# A minibinder at the helical face of a DUF86 protein

The target was an archaeal DUF86 domain-containing protein. Its site comprised two helical stretches and the loop between them, faced by helices 2 and 3 of a 73-residue minibinder. Every structure and binding verdict here came from computation rather than experiment.

Target sequence: MSKRTPELFVQDMLEAIEKIERYTSSIEDLEDFMREDMVVDAVLRNLEIIGEAAKNIPEDLRSKYGEIPWKRVVGLRNVVIHGYFAVDLEVVWVIVKRQLPELKEVLLKMMEELERSENK

Starting binder sequence: MSEVFEAFAAELQEYADGAEEYADQSVEFYKEFDESLEPAADELSDDEYDRLWRGMFAVLFLFKQVREARAAQ

Structure prediction before any mutation:
Amino acid sequence: MSKRTPELFVQDMLEAIEKIERYTSSIEDLEDFMREDMVVDAVLRNLEIIGEAAKNIPEDLRSKYGEIPWKRVVGLRNVVIHGYFAVDLEVVWVIVKRQLPELKEVLLKMMEELERSENK
Amino acid sequence: MSEVFEAFAAELQEYADGAEEYADQSVEFYKEFDESLEPAADELSDDEYDRLWRGMFAVLFLFKQVREARAAQ
Repeated sequence: MSKRTPELFVQDMLEAIEKIERYTSSIEDLEDFMREDMVVDAVLRNLEIIGEAAKNIPEDLRSKYGEIPWKRVVGLRNVVIHGYFAVDLEVVWVIVKRQLPELKEVLLKMMEELERSENK
Repeated sequence: MSEVFEAFAAELQEYADGAEEYADQSVEFYKEFDESLEPAADELSDDEYDRLWRGMFAVLFLFKQVREARAAQ
């Protein structure tokens, strides 16, 4: 029987990162990002999705992947806690350009290991 | 709350109190706070960690408000 819940949440995180990458692929700098209201909204929504998905991964599984900073990742859901007008887009840009690529790499490795475990 | 939590919360309050001084340093503040919090993560409950992250974003919001007020001058 496949383990649907943990793998689905990891996949949700990967898909949200990939959407952010696609939405920002033609944006060259912070000034352009700040002008793209629809892209900004989509990025913020997907950051929330990443954090909520990470929160749903069982603690006993998260502890096996300690190189992933799980509490920080769950914290991404708080970027918009004070409303969209409250968001510091320069920090969001740092998250998108510097932190998400590193997270994607480790999540891909985690997903490969989970798929191997499911196949026995 | 734990003593580790209270120390970080006090740090956030210091940044909030000094927002006029620190408002142009949002990225530096974010990176430094995030980096200092990482090694302490195991000493904090999930709720404590989450509250500190929410507090960090409240400080960032305060910094943004200060910058916007200056730009309107």

All swaps were in the binder, and each variant was made from and compared with the running best, initially the starting design.

## Along the binder's two contact helices

With Y49->W/A58->T/R67->Y, the binder was predicted to bind less tightly. On helix 3, W49 still lay against target K71 and R72 and added a hydrogen bond to the K71 backbone. However, position 58 lost target H82, and Y67 gave up arginine's salt bridge to target D88. Those losses may have outweighed the new bond.

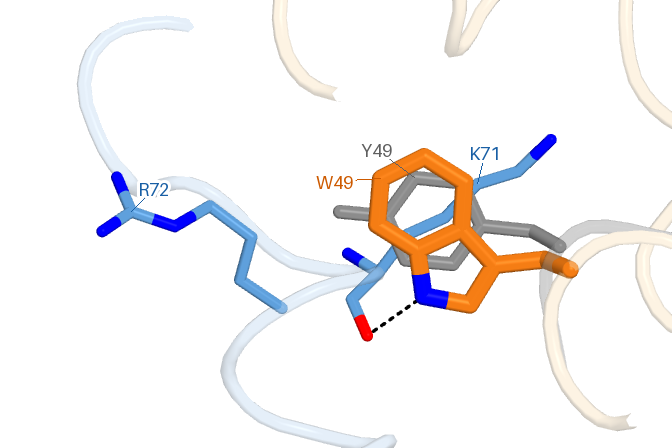
Y49->W beside target K71 and R72, with the old side chain in gray, the new in orange and target residues in blue. Only one of the repeated predictions is pictured each time, with dashes for its possible hydrogen bonds; only those that persist from model to model count as bonds in the text.

For E38->Q/L60->P, the computed verdict was an improved binder. Q38, on helix 2, traded a salt bridge with target R72 for simple packing. P60, on helix 3, kept leucine's contact with target V91 and also reached D88. Elsewhere some contacts lapsed, while binder Y30 gained target V94 and binder F57 gained target V91. Proline usually strains a helix, so a small reseating seemed possible, though neither swap was isolated. Both were carried forward.

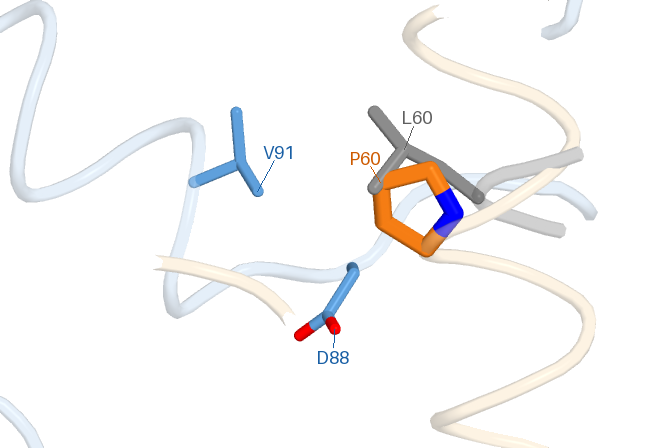
L60->P next to target D88 and V91.

V27->N made predicted binding far weaker. This helix 2 valine had rested against target E90 and V94, and with asparagine the binder could not be placed reliably. As the only change, it suggested that a short polar amide was a poor substitute for nonpolar packing here.

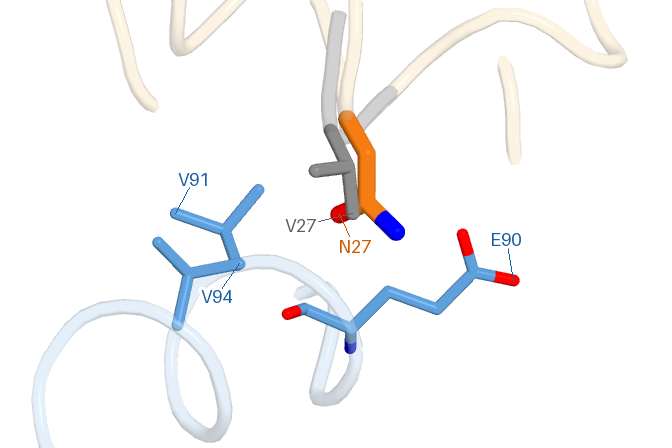
V27->N with target E90, V91 and V94.

After D34->W/R67->A, predicted affinity was greatly reduced, and no convincing complex emerged. D34, on helix 2, had paired with target R72 and hydrogen-bonded to Q99, while R67 in the running best bridged target D88 and E90. Neither replacement was charged, so the variant probably lost an anchor at each end of the site.

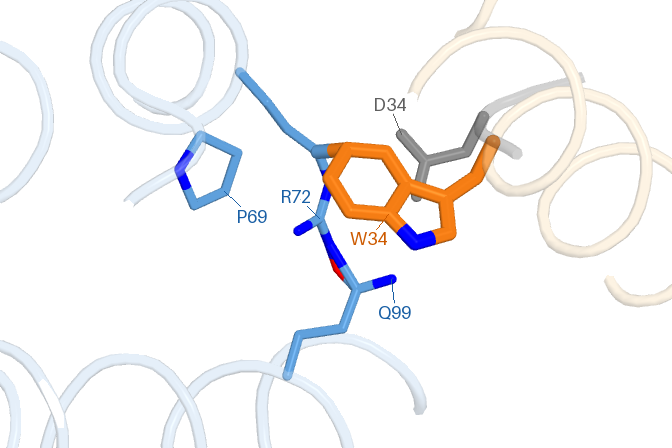
D34->W among target P69, R72 and Q99.

Computationally, the binder carrying S26->D/L44->S/R54->K bound much less favorably than the running best, with no dependable placement. S26 had hydrogen-bonded to target D88, loop residue L44 had made a backbone hydrogen bond to target K71, and R54 had touched target N78. Repulsion between the new aspartate and target D88 was one plausible cause.

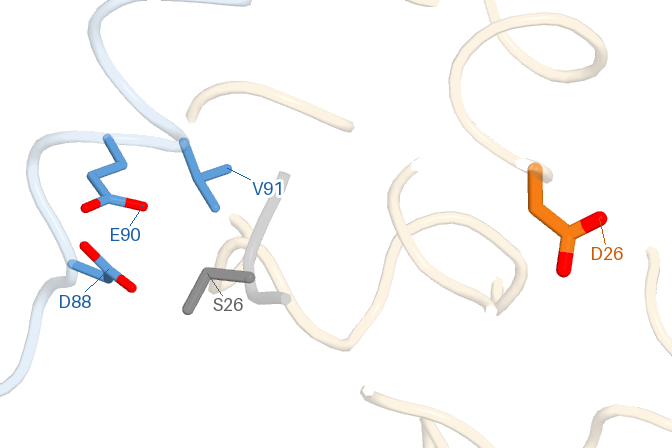
S26->D, laid onto the earlier design's pose, near target D88, E90 and V91.

With V27->R/Y49->N, the modelled binder appeared to bind far less tightly, and its position was uncertain. A long, charged arginine replaced the compact valine against target E90 and V94. Asparagine replaced a ring that had leaned on target K71 and hydrogen-bonded to the R72 backbone. Either change could have been responsible.

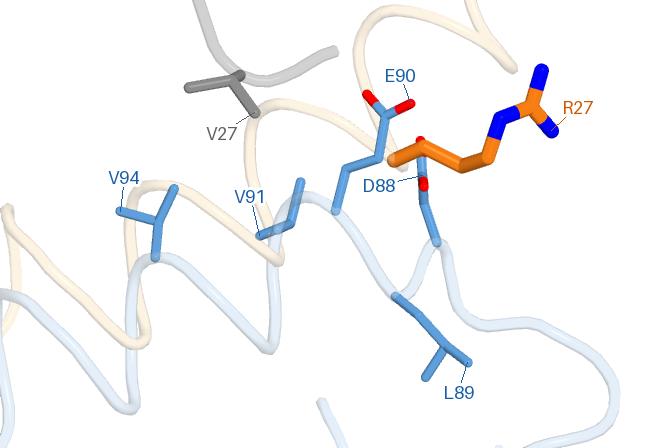
V27->R, superimposed on the earlier pose, with target D88, E90, V91 and V94.

## The target's basic residues and the middle of the site

The prediction for F8->L/K31->E/D47->E was an improved binder. K31, on helix 2, had held a positive charge near target R98. Glutamate turned that into a salt bridge while still touching target V94. Positions 8 and 47 had no lasting target contact before or after, which made the charge reversal the likeliest explanation, though it was not tested alone. All three swaps were kept.

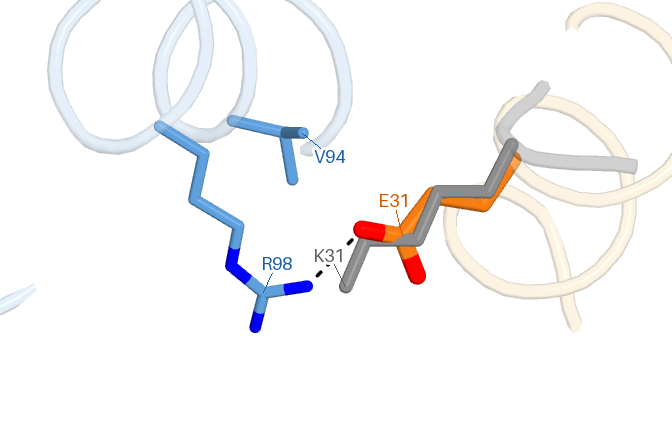
K31->E beside target V94 and R98.

Q38->M/R54->E/A58->S made computed binding much weaker and left the binding mode unresolved. Q38 had lain against target R72, whereas R54 only grazed target N78 and I81, and A58 only grazed I81. Such light contacts explained little of so large a loss.

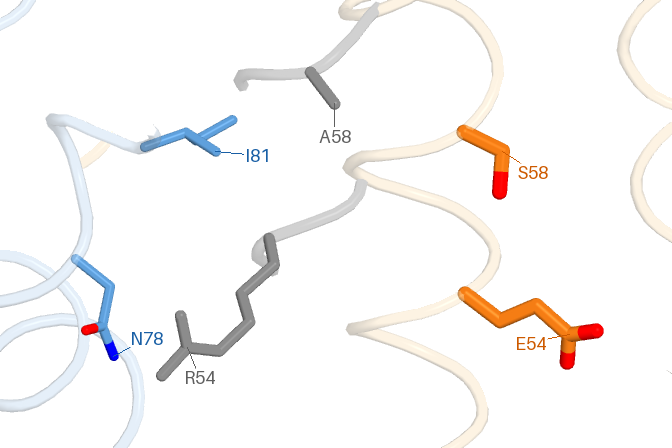
R54->E/A58->S, laid onto the earlier pose, by target N78 and I81.

Predicted affinity after W53->N was improved. The helix 3 tryptophan had covered target R72 and G75 and hydrogen-bonded to the G75 backbone. Asparagine stayed against target G75 and hydrogen-bonded to N78 instead. Binder Y49 also regained its packing on target R72, as did binder F57 on target N78, so the smaller polar residue may have let its neighbors settle closer. This variant became the running best.

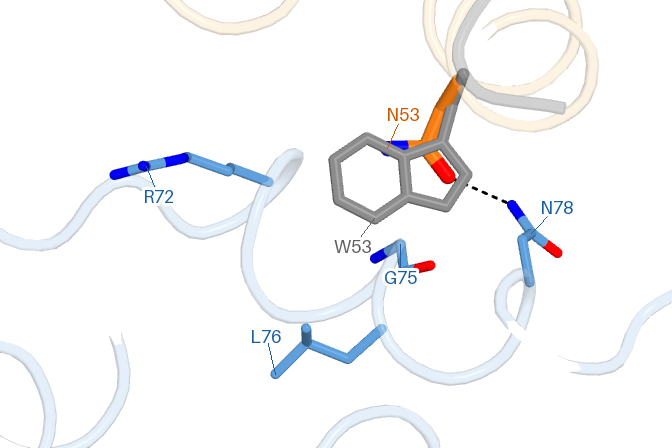
W53->N with target R72, G75, L76 and N78.

## The binder's aromatic contacts

In the calculations, Q38->D/F61->Q/R67->E compared very unfavorably with the running best and gave no trustworthy complex. Q38 had contacted target R72, and the F61 ring had sat on target A86 in the loop. Glutamate at 67 put an acid where arginine had paired with target D88 and E90, probably exchanging attraction for repulsion.

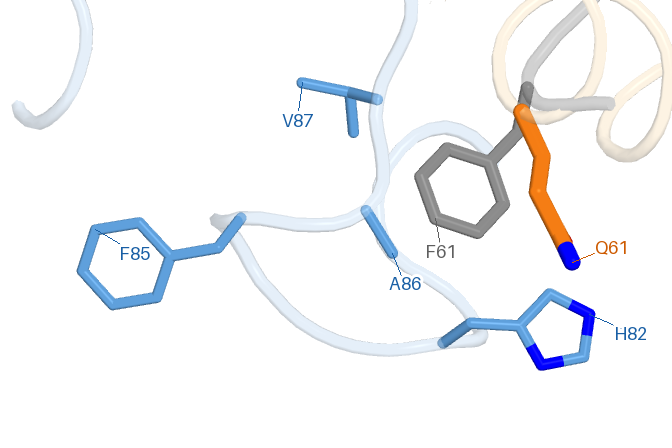
F61->Q, overlaid on the earlier pose, near target H82, F85, A86 and V87.

With S26->T/Y30->G/L44->F, the binder was expected to bind far less tightly and could not be placed with confidence. Y30, on helix 2, had spanned target V91, V94, I95 and Q99, hydrogen-bonding to the last. Glycine removed that side chain and may have loosened the helix. The other swaps could also have disturbed the bonds from S26 to target D88 and from L44 to target K71.

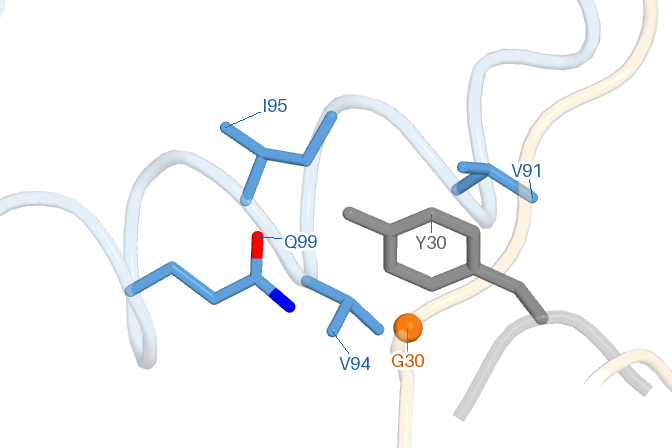
Y30->G, laid onto the earlier pose, facing target V91, V94, I95 and Q99.

For S26->I/S45->Q/Y49->D, the computed verdict was a severely impaired binder of uncertain orientation. Isoleucine lacked serine's hydroxyl for target D88, and aspartate lacked the ring that had lain along target K71 and R72. Loop residue S45 had merely brushed target K71. Offering an acid to those basic residues was evidently not enough in this combination.

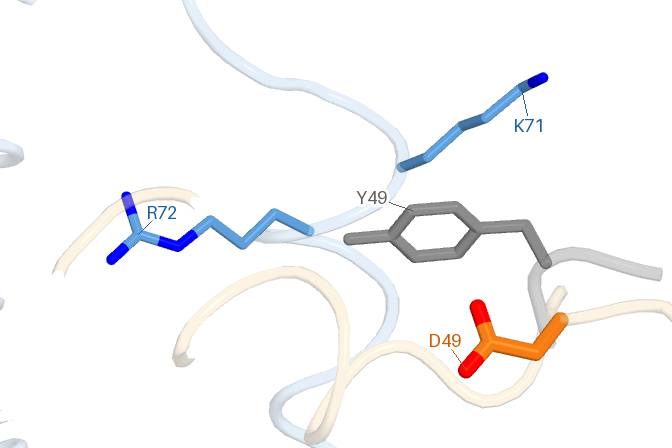
Y49->D, superimposed on the earlier pose, with target K71 and R72.

Y30->F/D46->Y made predicted binding far weaker. F30 retained target V91, I95 and Q99 but lost V94 and the hydrogen bond to Q99. Y46, on helix 3, touched target K71 and V74 in place of the salt bridge to K71. Packing apparently could not replace these polar interactions, though their separate costs remained unknown.

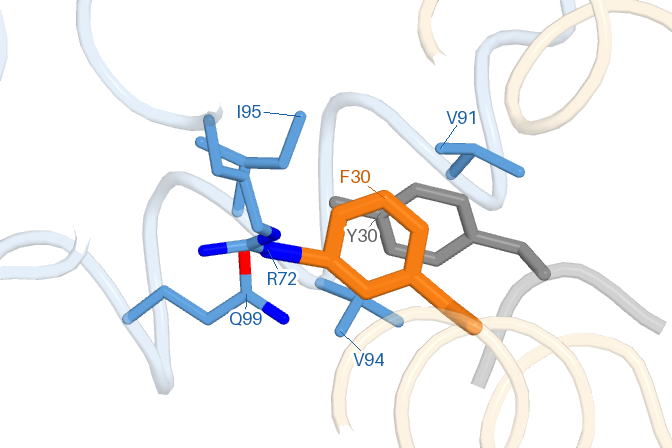
Y30->F among target R72, V91, V94, I95 and Q99.

## Around the target's loop

Modelled affinity after Q38->Y/P60->L/F61->H was reduced. Position 38 moved from target R72 to P69, L60 kept target V91 without D88, and H61 still met target A86. Despite some new loop contacts, binder F57 lost target V91 and I95, and binder E31 lost target V94. Poorer coverage of that nonpolar patch may have been the cost.

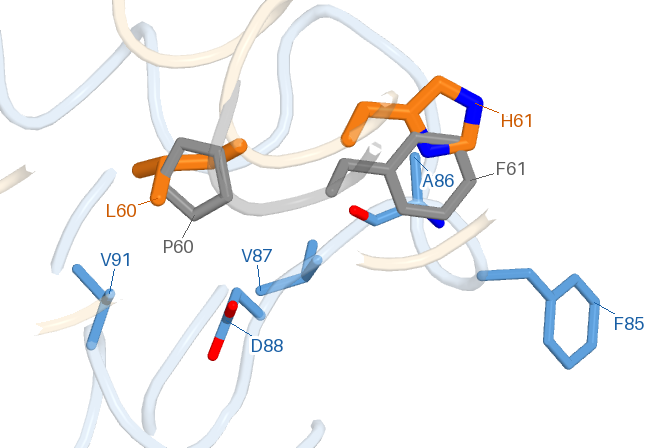
P60->L/F61->H beside target F85, A86, V87, D88 and V91.

Computationally, the binder carrying V27->E/R54->H/F61->L bound less favorably than the running best. E27 kept target V94, lost E90 and formed a salt bridge with R98. L61 reached target I81 and V87 as well as A86. Against those gains, H54 hardly reached target N78 and I81, where arginine had packed, and binder K64 lost target D88. Those losses may have dominated.

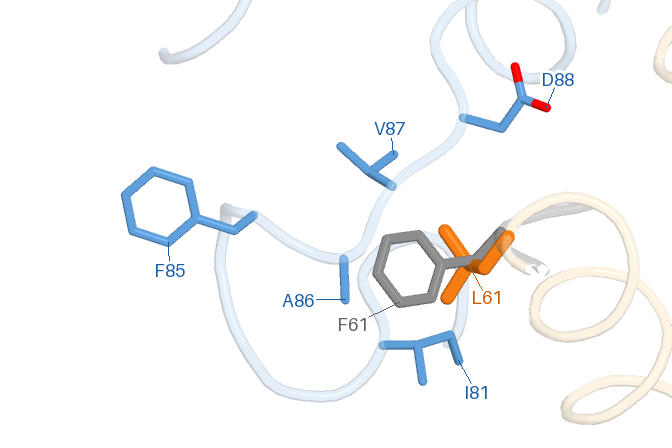
F61->L with target I81, F85, A86, V87 and D88.

With P39->E/R54->K/P60->L, the binder was predicted to bind about as tightly, and the swaps were not kept. Position 39 stayed clear of the target. K54 preserved packing on target N78 and I81, albeit near the positive R77, and L60 again lost target D88. A new salt bridge from binder E35 to target R72 may have offset lost packing. Thus proline at 60 seemed dispensable here, and lysine at 54 tolerable.

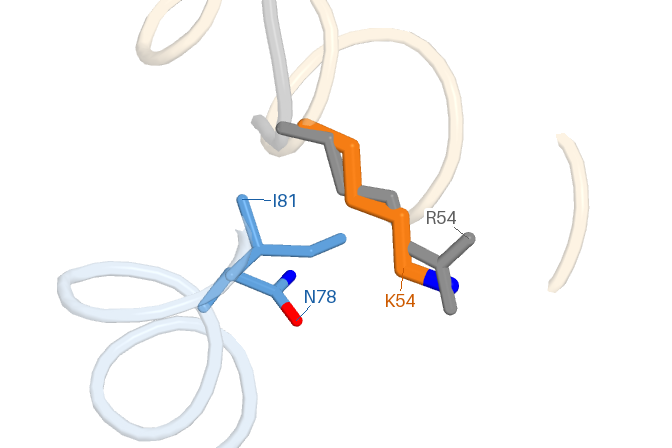
R54->K next to target N78 and I81.

## The polar rim and beyond

The prediction for S26->N/D34->E was an impaired binder. N26 hydrogen-bonded to target E90 as well as D88, and E34 preserved the links to target R72 and Q99. Yet binder E31 lost target V94, and binder R67 lost its bridge to target E90. The longer side chains may have displaced neighboring contacts.

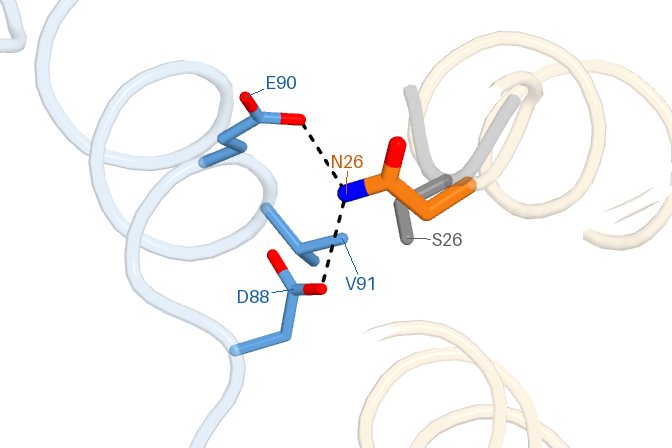
S26->N near target D88, E90 and V91.

V4->T made essentially no difference to computed binding and was not carried forward. Neither side chain at this helix 1 position made steady contact with the target, consistent with the neutral result.

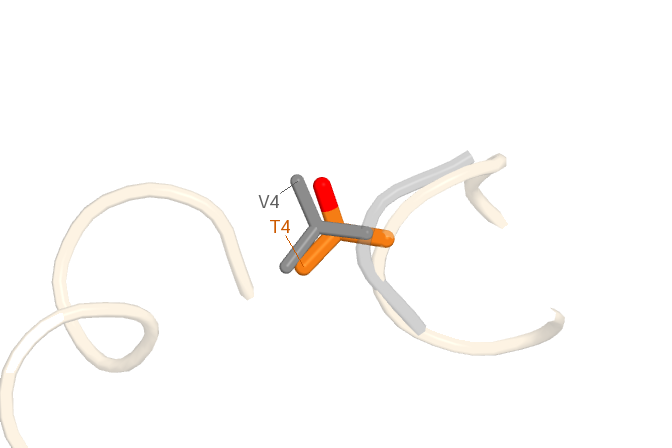
V4->T, with no target residue close enough to draw.

After E31->R/F61->L/K64->H, predicted affinity was reduced. R31 lost target V94 and replaced the salt bridge to R98 with a like-charge pairing. L61 added target V87 to A86, but H64 only skimmed target D88, where lysine had packed. Binder D34 and R67 also lost their bonds to target Q99 and E90, respectively. The result fitted a preference for an acid at 31 without isolating it.

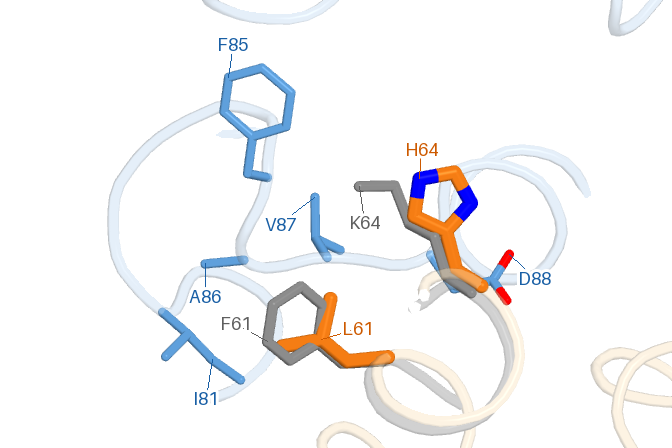
F61->L/K64->H by target I81, F85, A86, V87 and D88.

## The whole interface

The overall best design carried F8->L/K31->E/E38->Q/D47->E/W53->N/L60->P. It was predicted to bind far better than the start, with a confidently modelled interface.

Final binder sequence: MSEVFEALAAELQEYADGAEEYADQSVEFYEEFDESLQPAADELSDEEYDRLNRGMFAVPFLFKQVREARAAQ

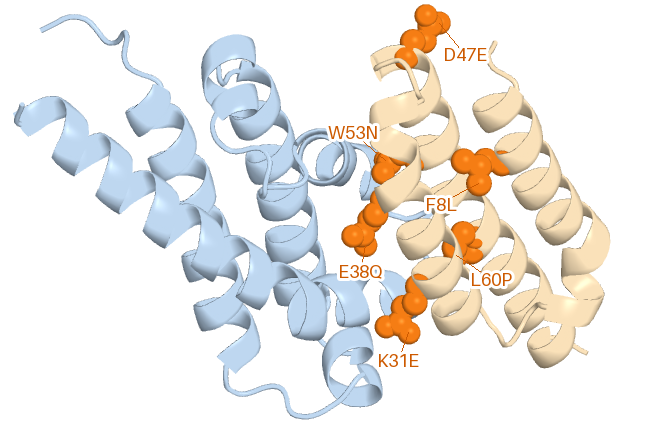
The final complex, with the target in pale blue, the binder in pale orange and side chains differing from the start as orange spheres.

The predictions favored nonpolar coverage of target V91, V94 and I95 by a compact valine at binder position 27, a hydrogen-bonding tyrosine at 30 and the untested phenylalanine at 57. They preferred a small amide to tryptophan at 53, opposite target G75 and N78. Rings at binder 49 and 61 and a long basic side chain at 54 completed the packing.

Around that core, they favored matched charges: binder acids at 31, 34, 46 and 50 facing target R98, R72, K71 and R77, respectively, and arginine at 67 facing target D88 and E90, with serine at 26 also bonding to target D88. They argued against asparagine at 27, stripping the aromatic rings, trading away the salt bridges at 34, 46 or 67, and pairing like charges at 31 or 67. Only the preferences at 27 and 53 rested on single swaps; the rest were inferred from combined changes and modelled contacts.